User: The target is the sHSP domain of OV25-1, a small heat shock protein from Onchocerca volvulus.

Target sequence: LNECNIGNTLGEVINEKDKFAVRADVSHFHPKELSVSVRDRELVIEGHHKERADSAGHGSIERHFIRKYVLPEEVQPDTIESHLSDKGVLTICANKTAVGTTASRNIPIRAS

Starting minibinder, 63 residues: RIRVRIRIRIRVRNRGKVRLRIRKIYIRMNPPGIIEYWIDFEIEGDNDDDEEYEVDVEAELIQ

The predicted pose of the binder on its target:
Amino acid sequence: LNECNIGNTLGEVINEKDKFAVRADVSHFHPKELSVSVRDRELVIEGHHKERADSAGHGSIERHFIRKYVLPEEVQPDTIESHLSDKGVLTICANKTAVGTTASRNIPIRAS
Amino acid sequence: RIRVRIRIRIRVRNRGKVRLRIRKIYIRMNPPGIIEYWIDFEIEGDNDDDEEYEVDVEAELIQ
Repeated sequence: LNECNIGNTLGEVINEKDKFAVRADVSHFHPKELSVSVRDRELVIEGHHKERADSAGHGSIERHFIRKYVLPEEVQPDTIESHLSDKGVLTICANKTAVGTTASRNIPIRAS
Repeated sequence: RIRVRIRIRIRVRNRGKVRLRIRKIYIRMNPPGIIEYWIDFEIEGDNDDDEEYEVDVEAELIQ
């Protein structure tokens, strides 16, 4: 399903019968600045980068990135994994079945 | 037709002041009914002391 959206490949949502995946370009953030979590079928990807303003700016600047997805009911939350490529692409993937949970869970970011 | 309301709340926990600058807001509905929204913003403190704040971002589907 990616063939028609070449320009949007890095922001793509894949929602098929047996799998779910999202990709995000997070190349401006160090992995330590990223957070992936899920709660109530809501996948949340956050980036938080604190930056000292240059001498002209006075003070500090923090940049925030928040992207949320409402997961399909068929997604198995315990199969959610996240992977960060060396090009700064964060991929969140999960399997889909009829089984689900209600507890929130933090998803570790793994380098691959 | 889909309309979405986005609300951004910033609560500053200390006596510092912050300024919010929105860089990008992007909302997309992906079939079947997956809501994706993307907010990219900056928060600038007036002093580089330990400003503490919370950001709450909500997106709500409006009929």

What is the site like?

Advisor: It consists mostly of beta strands, including target residues S60 to V70, and mixes charged and hydrophobic side chains. All structures and binding outcomes here are computational estimates, and none has been measured.

User: Each round mutates the working design, the best so far. What do E44→D and D48→P do to the starting binder?

Advisor: Predicted affinity falls. These mutations sit in binder strand 3 and the following loop, but neither version docks reliably, so contacts offer no explanation. The start remains the working design.

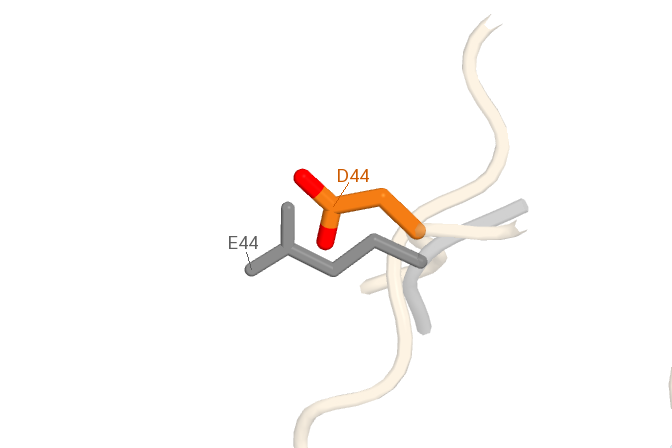
E44→D with the old binder laid onto the new pose, the old side chain gray and the new orange; target residues, blue in close-ups, are too distant to draw. In every panel, a dashed line is a polar contact in that particular model; a bond that most other predictions lack is treated as absent in the text.

User: What about N30→Y and I34→V?

Advisor: The pair is predicted to boost binding and carries forward. A well-defined complex appears: Y30, in strand 2, hydrogen-bonds to the target's G11 backbone and rests against its V13, while V34, in strand 3, meets target F20 and P72. Covering this hydrophobic patch may anchor the binder, though neither mutation is tested alone.

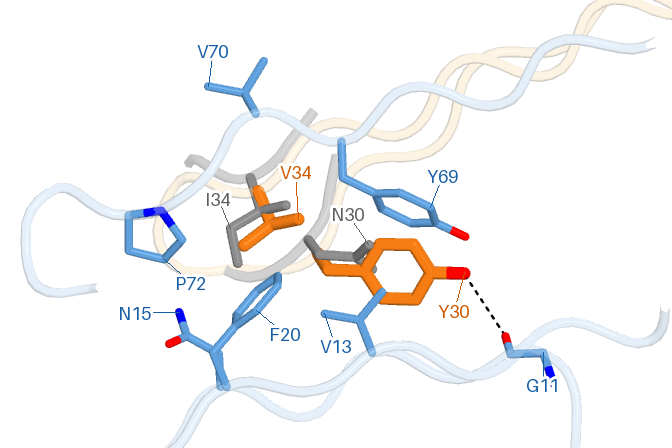
I34→V and N30→Y with target residues including G11, V13, F20 and P72.

User: And W38→E, G45→S and D46→Y?

Advisor: Predicted affinity rises sharply, and all three join the working design. In strand 3, W38 lies against target R67; E38 keeps that contact and adds a salt bridge. S45 retains glycine's backbone bond to target S60, and loop residue Y46 grazes target G59, where aspartate has no lasting partner. Charge pairing plausibly helps, but the gain belongs to the trio.

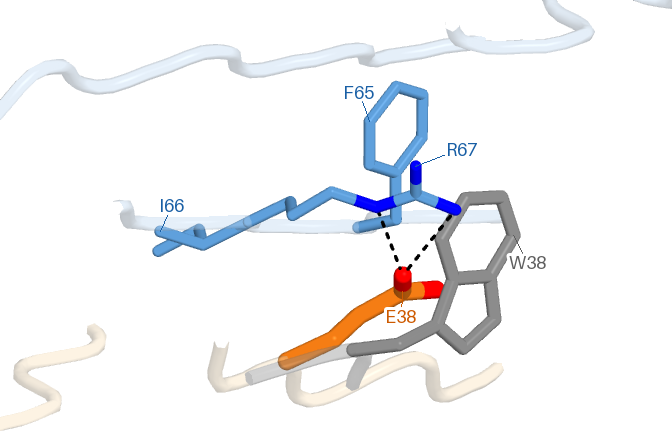
W38→E with target F65, I66 and R67.

User: How do Y37→I, Y46→S and A59→I fare?

Advisor: They are predicted to diminish binding and are dropped. I37 keeps the backbone bond to target K68 but loses tyrosine's hydrogen bond to target E42 and its packing against both residues. S46 still skims target G59. In strand 4, I59 adds packing against target I66 and K68, apparently too little to compensate.

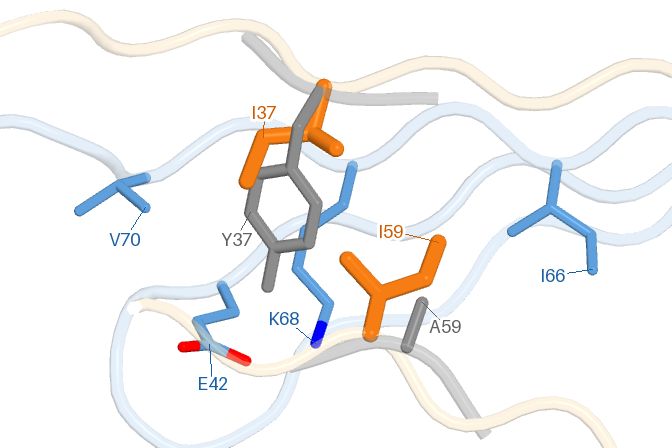
Y37→I and A59→I with target E42, I66, K68 and V70.

User: What happens with I39→L and V57→L?

Advisor: Predicted affinity falls, so the working design stands. Both positions keep their contacts with target I66, and L57 adds a backbone bond to target K68. Elsewhere, binder D50 loses target K50 and R52, and binder Y53 loses its hydrogen bond to target E62, so the cost may be indirect.

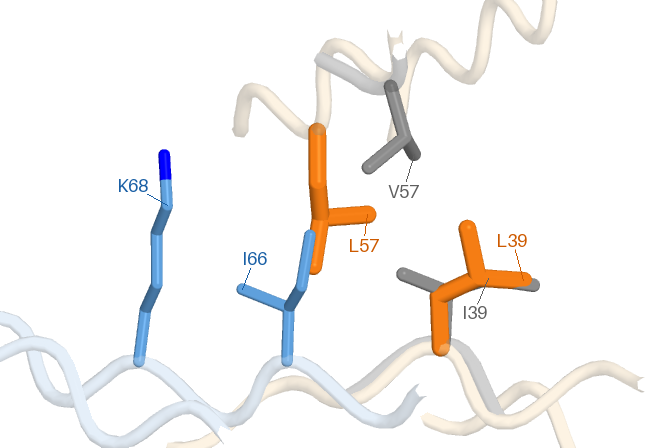
I39→L and V57→L with target I66 and K68.

User: What of I43→M, Y53→V and A59→Q?

Advisor: Predicted affinity falls steeply, and none is kept. Beforehand, I43 bonds to target E62 through the backbone, Y53 hydrogen-bonds and packs with that same residue, and A59's backbone bonds to target K68. The variant has no dependable placement. Valine lacks tyrosine's reach and hydroxyl, which may contribute.

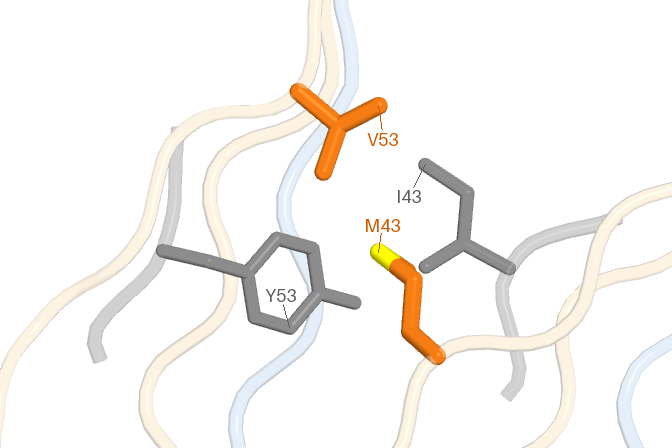
Y53→V and I43→M with the old binder laid onto the new pose and no target residue near enough to draw.

User: And P32→N with G33→Y?

Advisor: This pair is predicted to diminish binding greatly and is discarded. In the working design's loop, P32's backbone bonds to target N15 and G33 brushes target V70 and P72; afterward, docking is uncertain. Proline and glycine favor tight turns, so replacing both may distort the loop.

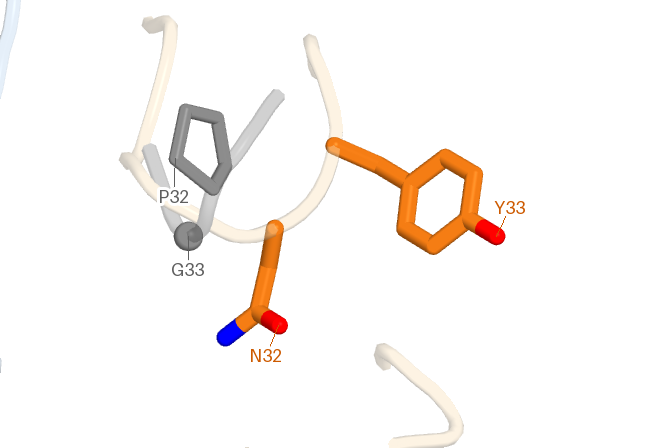
G33→Y and P32→N with the old binder laid onto the new pose and no target residue in drawing range.

User: What do E38→G, F41→Y and D50→N give?

Advisor: Predicted affinity is about unchanged, and the working design stays. G38 gives up the salt bridge to target R67, and loop residue N50 lets go of target K50 and R52. Y41 keeps phenylalanine's contacts with target H64 and adds a hydrogen bond to it, perhaps offsetting those losses.

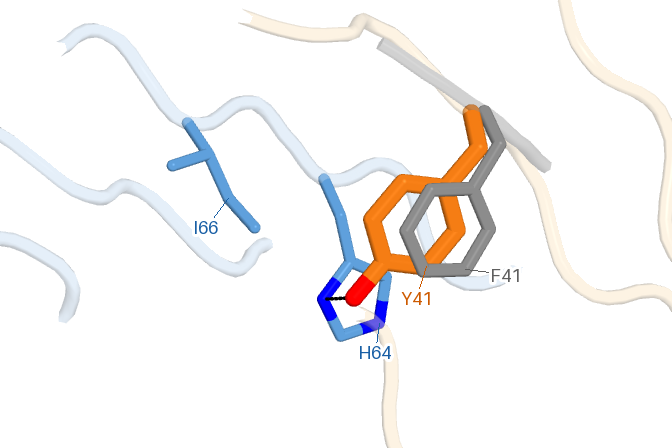
F41→Y with target H64 and I66.

User: How about I39→L with E51→Y?

Advisor: Predicted affinity rises, and both carry forward. L39 preserves the backbone bond to target I66. In strand 4, E51 has no stable partner, whereas Y51 hydrogen-bonds to target E62; binder Y53 also gains bonds to target H48 and H64. Replacing an acid with a hydrogen-bond donor near a glutamate seems favorable, although neither round containing I39→L separates it from its companion.

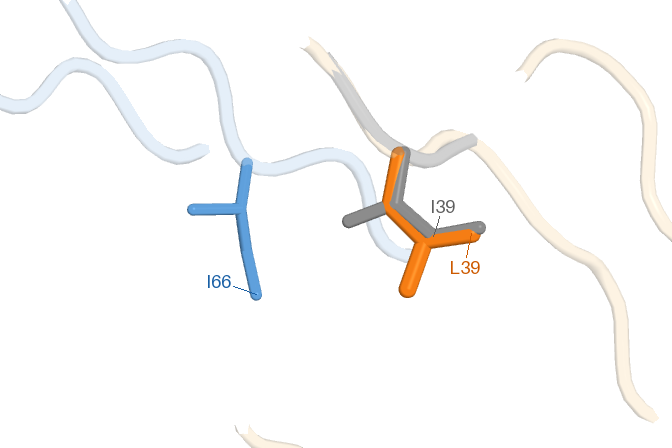
I39→L with target I66.

User: What follows from R23→E, Y30→L and E38→G?

Advisor: A large fall in predicted affinity, so all are dropped. E23 loses both arginine's like-charge approach to target R63 and its packing there. L30 still touches target V13 but cannot make Y30's current hydrogen bond to target E12. G38 forfeits the bridge to target R67, and binder R28 and D40 lose salt bridges too. Since E38→G also appears in a neutral round, accumulated losses are the likelier cause.

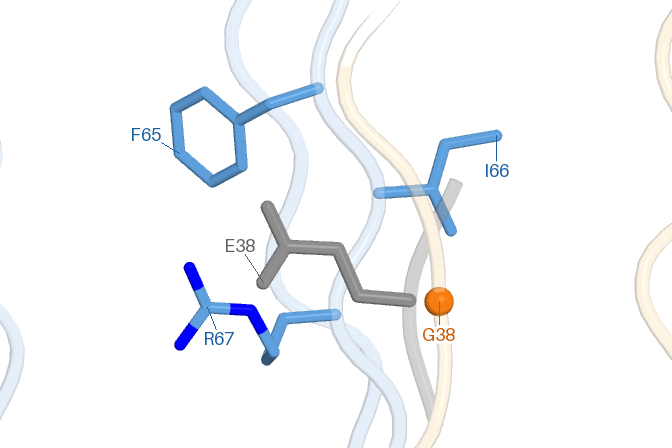
E38→G with target F65, I66 and R67.

User: And V34→L with D48→Q?

Advisor: They are predicted to diminish binding severely and are set aside. V34 nestles among target V13, N15, F20 and P72, and D48 forms a salt bridge with target R52; the variant cannot be placed reliably. Leucine may crowd the patch, the lost charge may matter, or both.

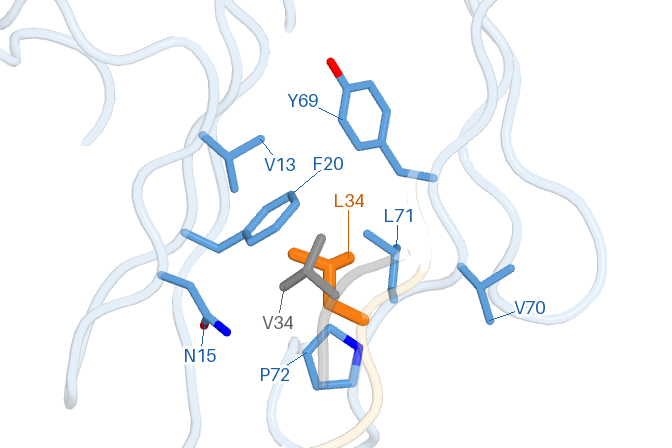
V34→L with target residues including V13, N15, F20 and P72.

User: How do L39→Y, D40→Y and S45→H compare?

Advisor: Predicted affinity falls far below that of the working design, which stays. Positions 39 and 45 keep their backbone bonds, and H45 adds hydrogen bonds to target E51 and E62. Y40 trades a salt bridge to target R63 for packing there and a hydrogen bond to target H28. Binder R23 and Y30 lose contacts, but these exchanges do not clearly explain so large a fall.

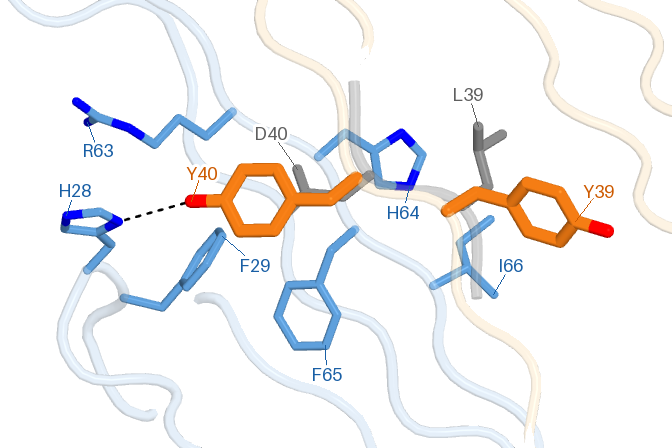
D40→Y and L39→Y with target residues including H28, R63, F65 and I66.

User: What about P32→T and D40→W?

Advisor: Predicted affinity holds roughly level, and neither is adopted. T32 keeps the backbone bond to target N15 and adds packing, suggesting proline is not essential. W40 lies against target H28 and F65, while binder E42 takes over the salt bridge to target R63, possibly compensating for the missing aspartate.

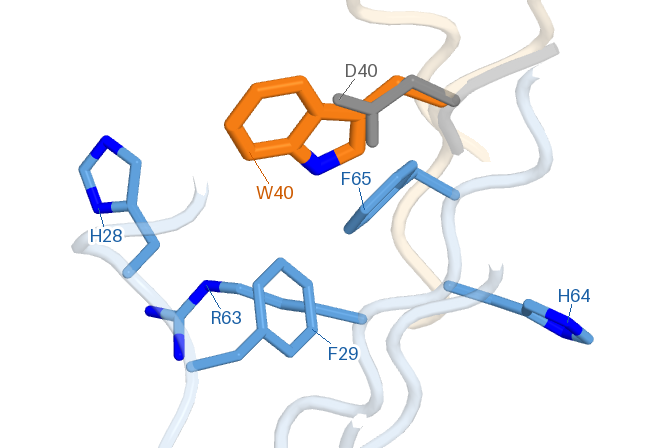
D40→W with target residues including H28, R63 and F65.

User: And E42→I, S45→T and Y46→D?

Advisor: Together they are predicted to diminish binding sharply and are not kept. I42 still contacts target R63 but loses target I61. T45 adds packing against target S60, and D46 turns a glancing contact with target G59 into a backbone bond. Farther away, binder Y30 loses its bond to target E12 and binder V34 slips off target V13, which may outweigh the local gains.

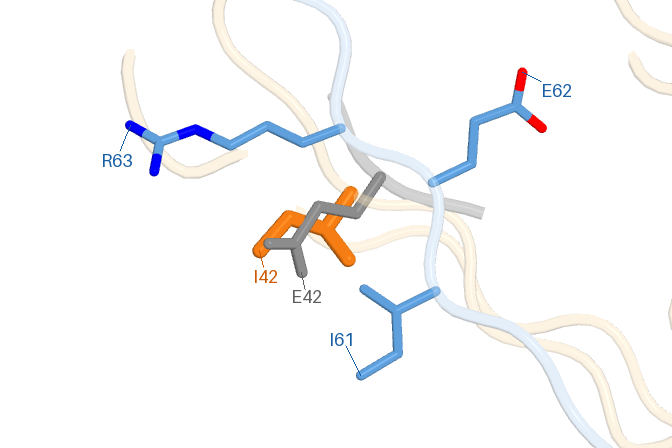
E42→I with target I61, E62 and R63.

User: Which design comes out best overall?

Advisor: The one carrying N30→Y, I34→V, W38→E, I39→L, G45→S, D46→Y and E51→Y, with predicted affinity far above the start.

Its sequence: RIRVRIRIRIRVRNRGKVRLRIRKIYIRMYPPGVIEYELDFEIESYNDDDYEYEVDVEAELIQ

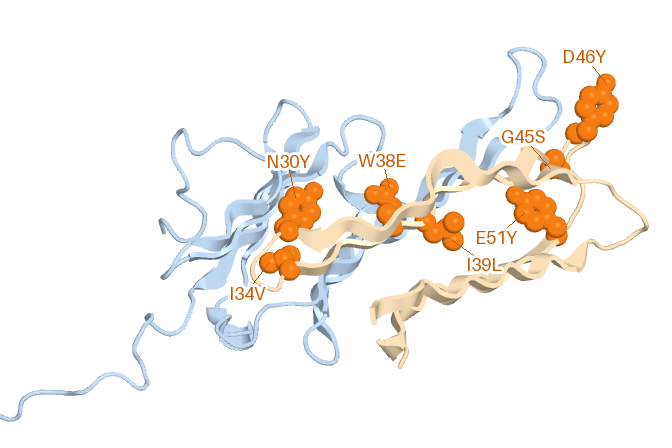
The whole final complex, target pale blue and binder pale orange, with side chains that differ from the start as orange spheres.

User: What does this target want from a binder?

Advisor: The predictions favor strand pairing, with binder positions 35, 37, 39, 41, 43 and 45 bonding to the target backbone from V70 to S60. At one end, they favor a compact valine at binder position 34 and tyrosine at 30 over the hydrophobic patch around target V13. Binder acids at 36, 38, 40 and 48 meet target R67, R63 and R52, though 38 and 40 are replaceable in some combinations. Binder tyrosines at 37, 51 and 53 supply hydrogen bonds to target E42, E62, H48 and H64.

The predictions disfavor combinations that swap binder Y30, Y37 or Y53 for aliphatic residues, enlarge G33 or V34, remove the acid at 42, or put rings at 39, 40 and 45 together. Because every round combines mutations, these preferences for individual positions remain inferences.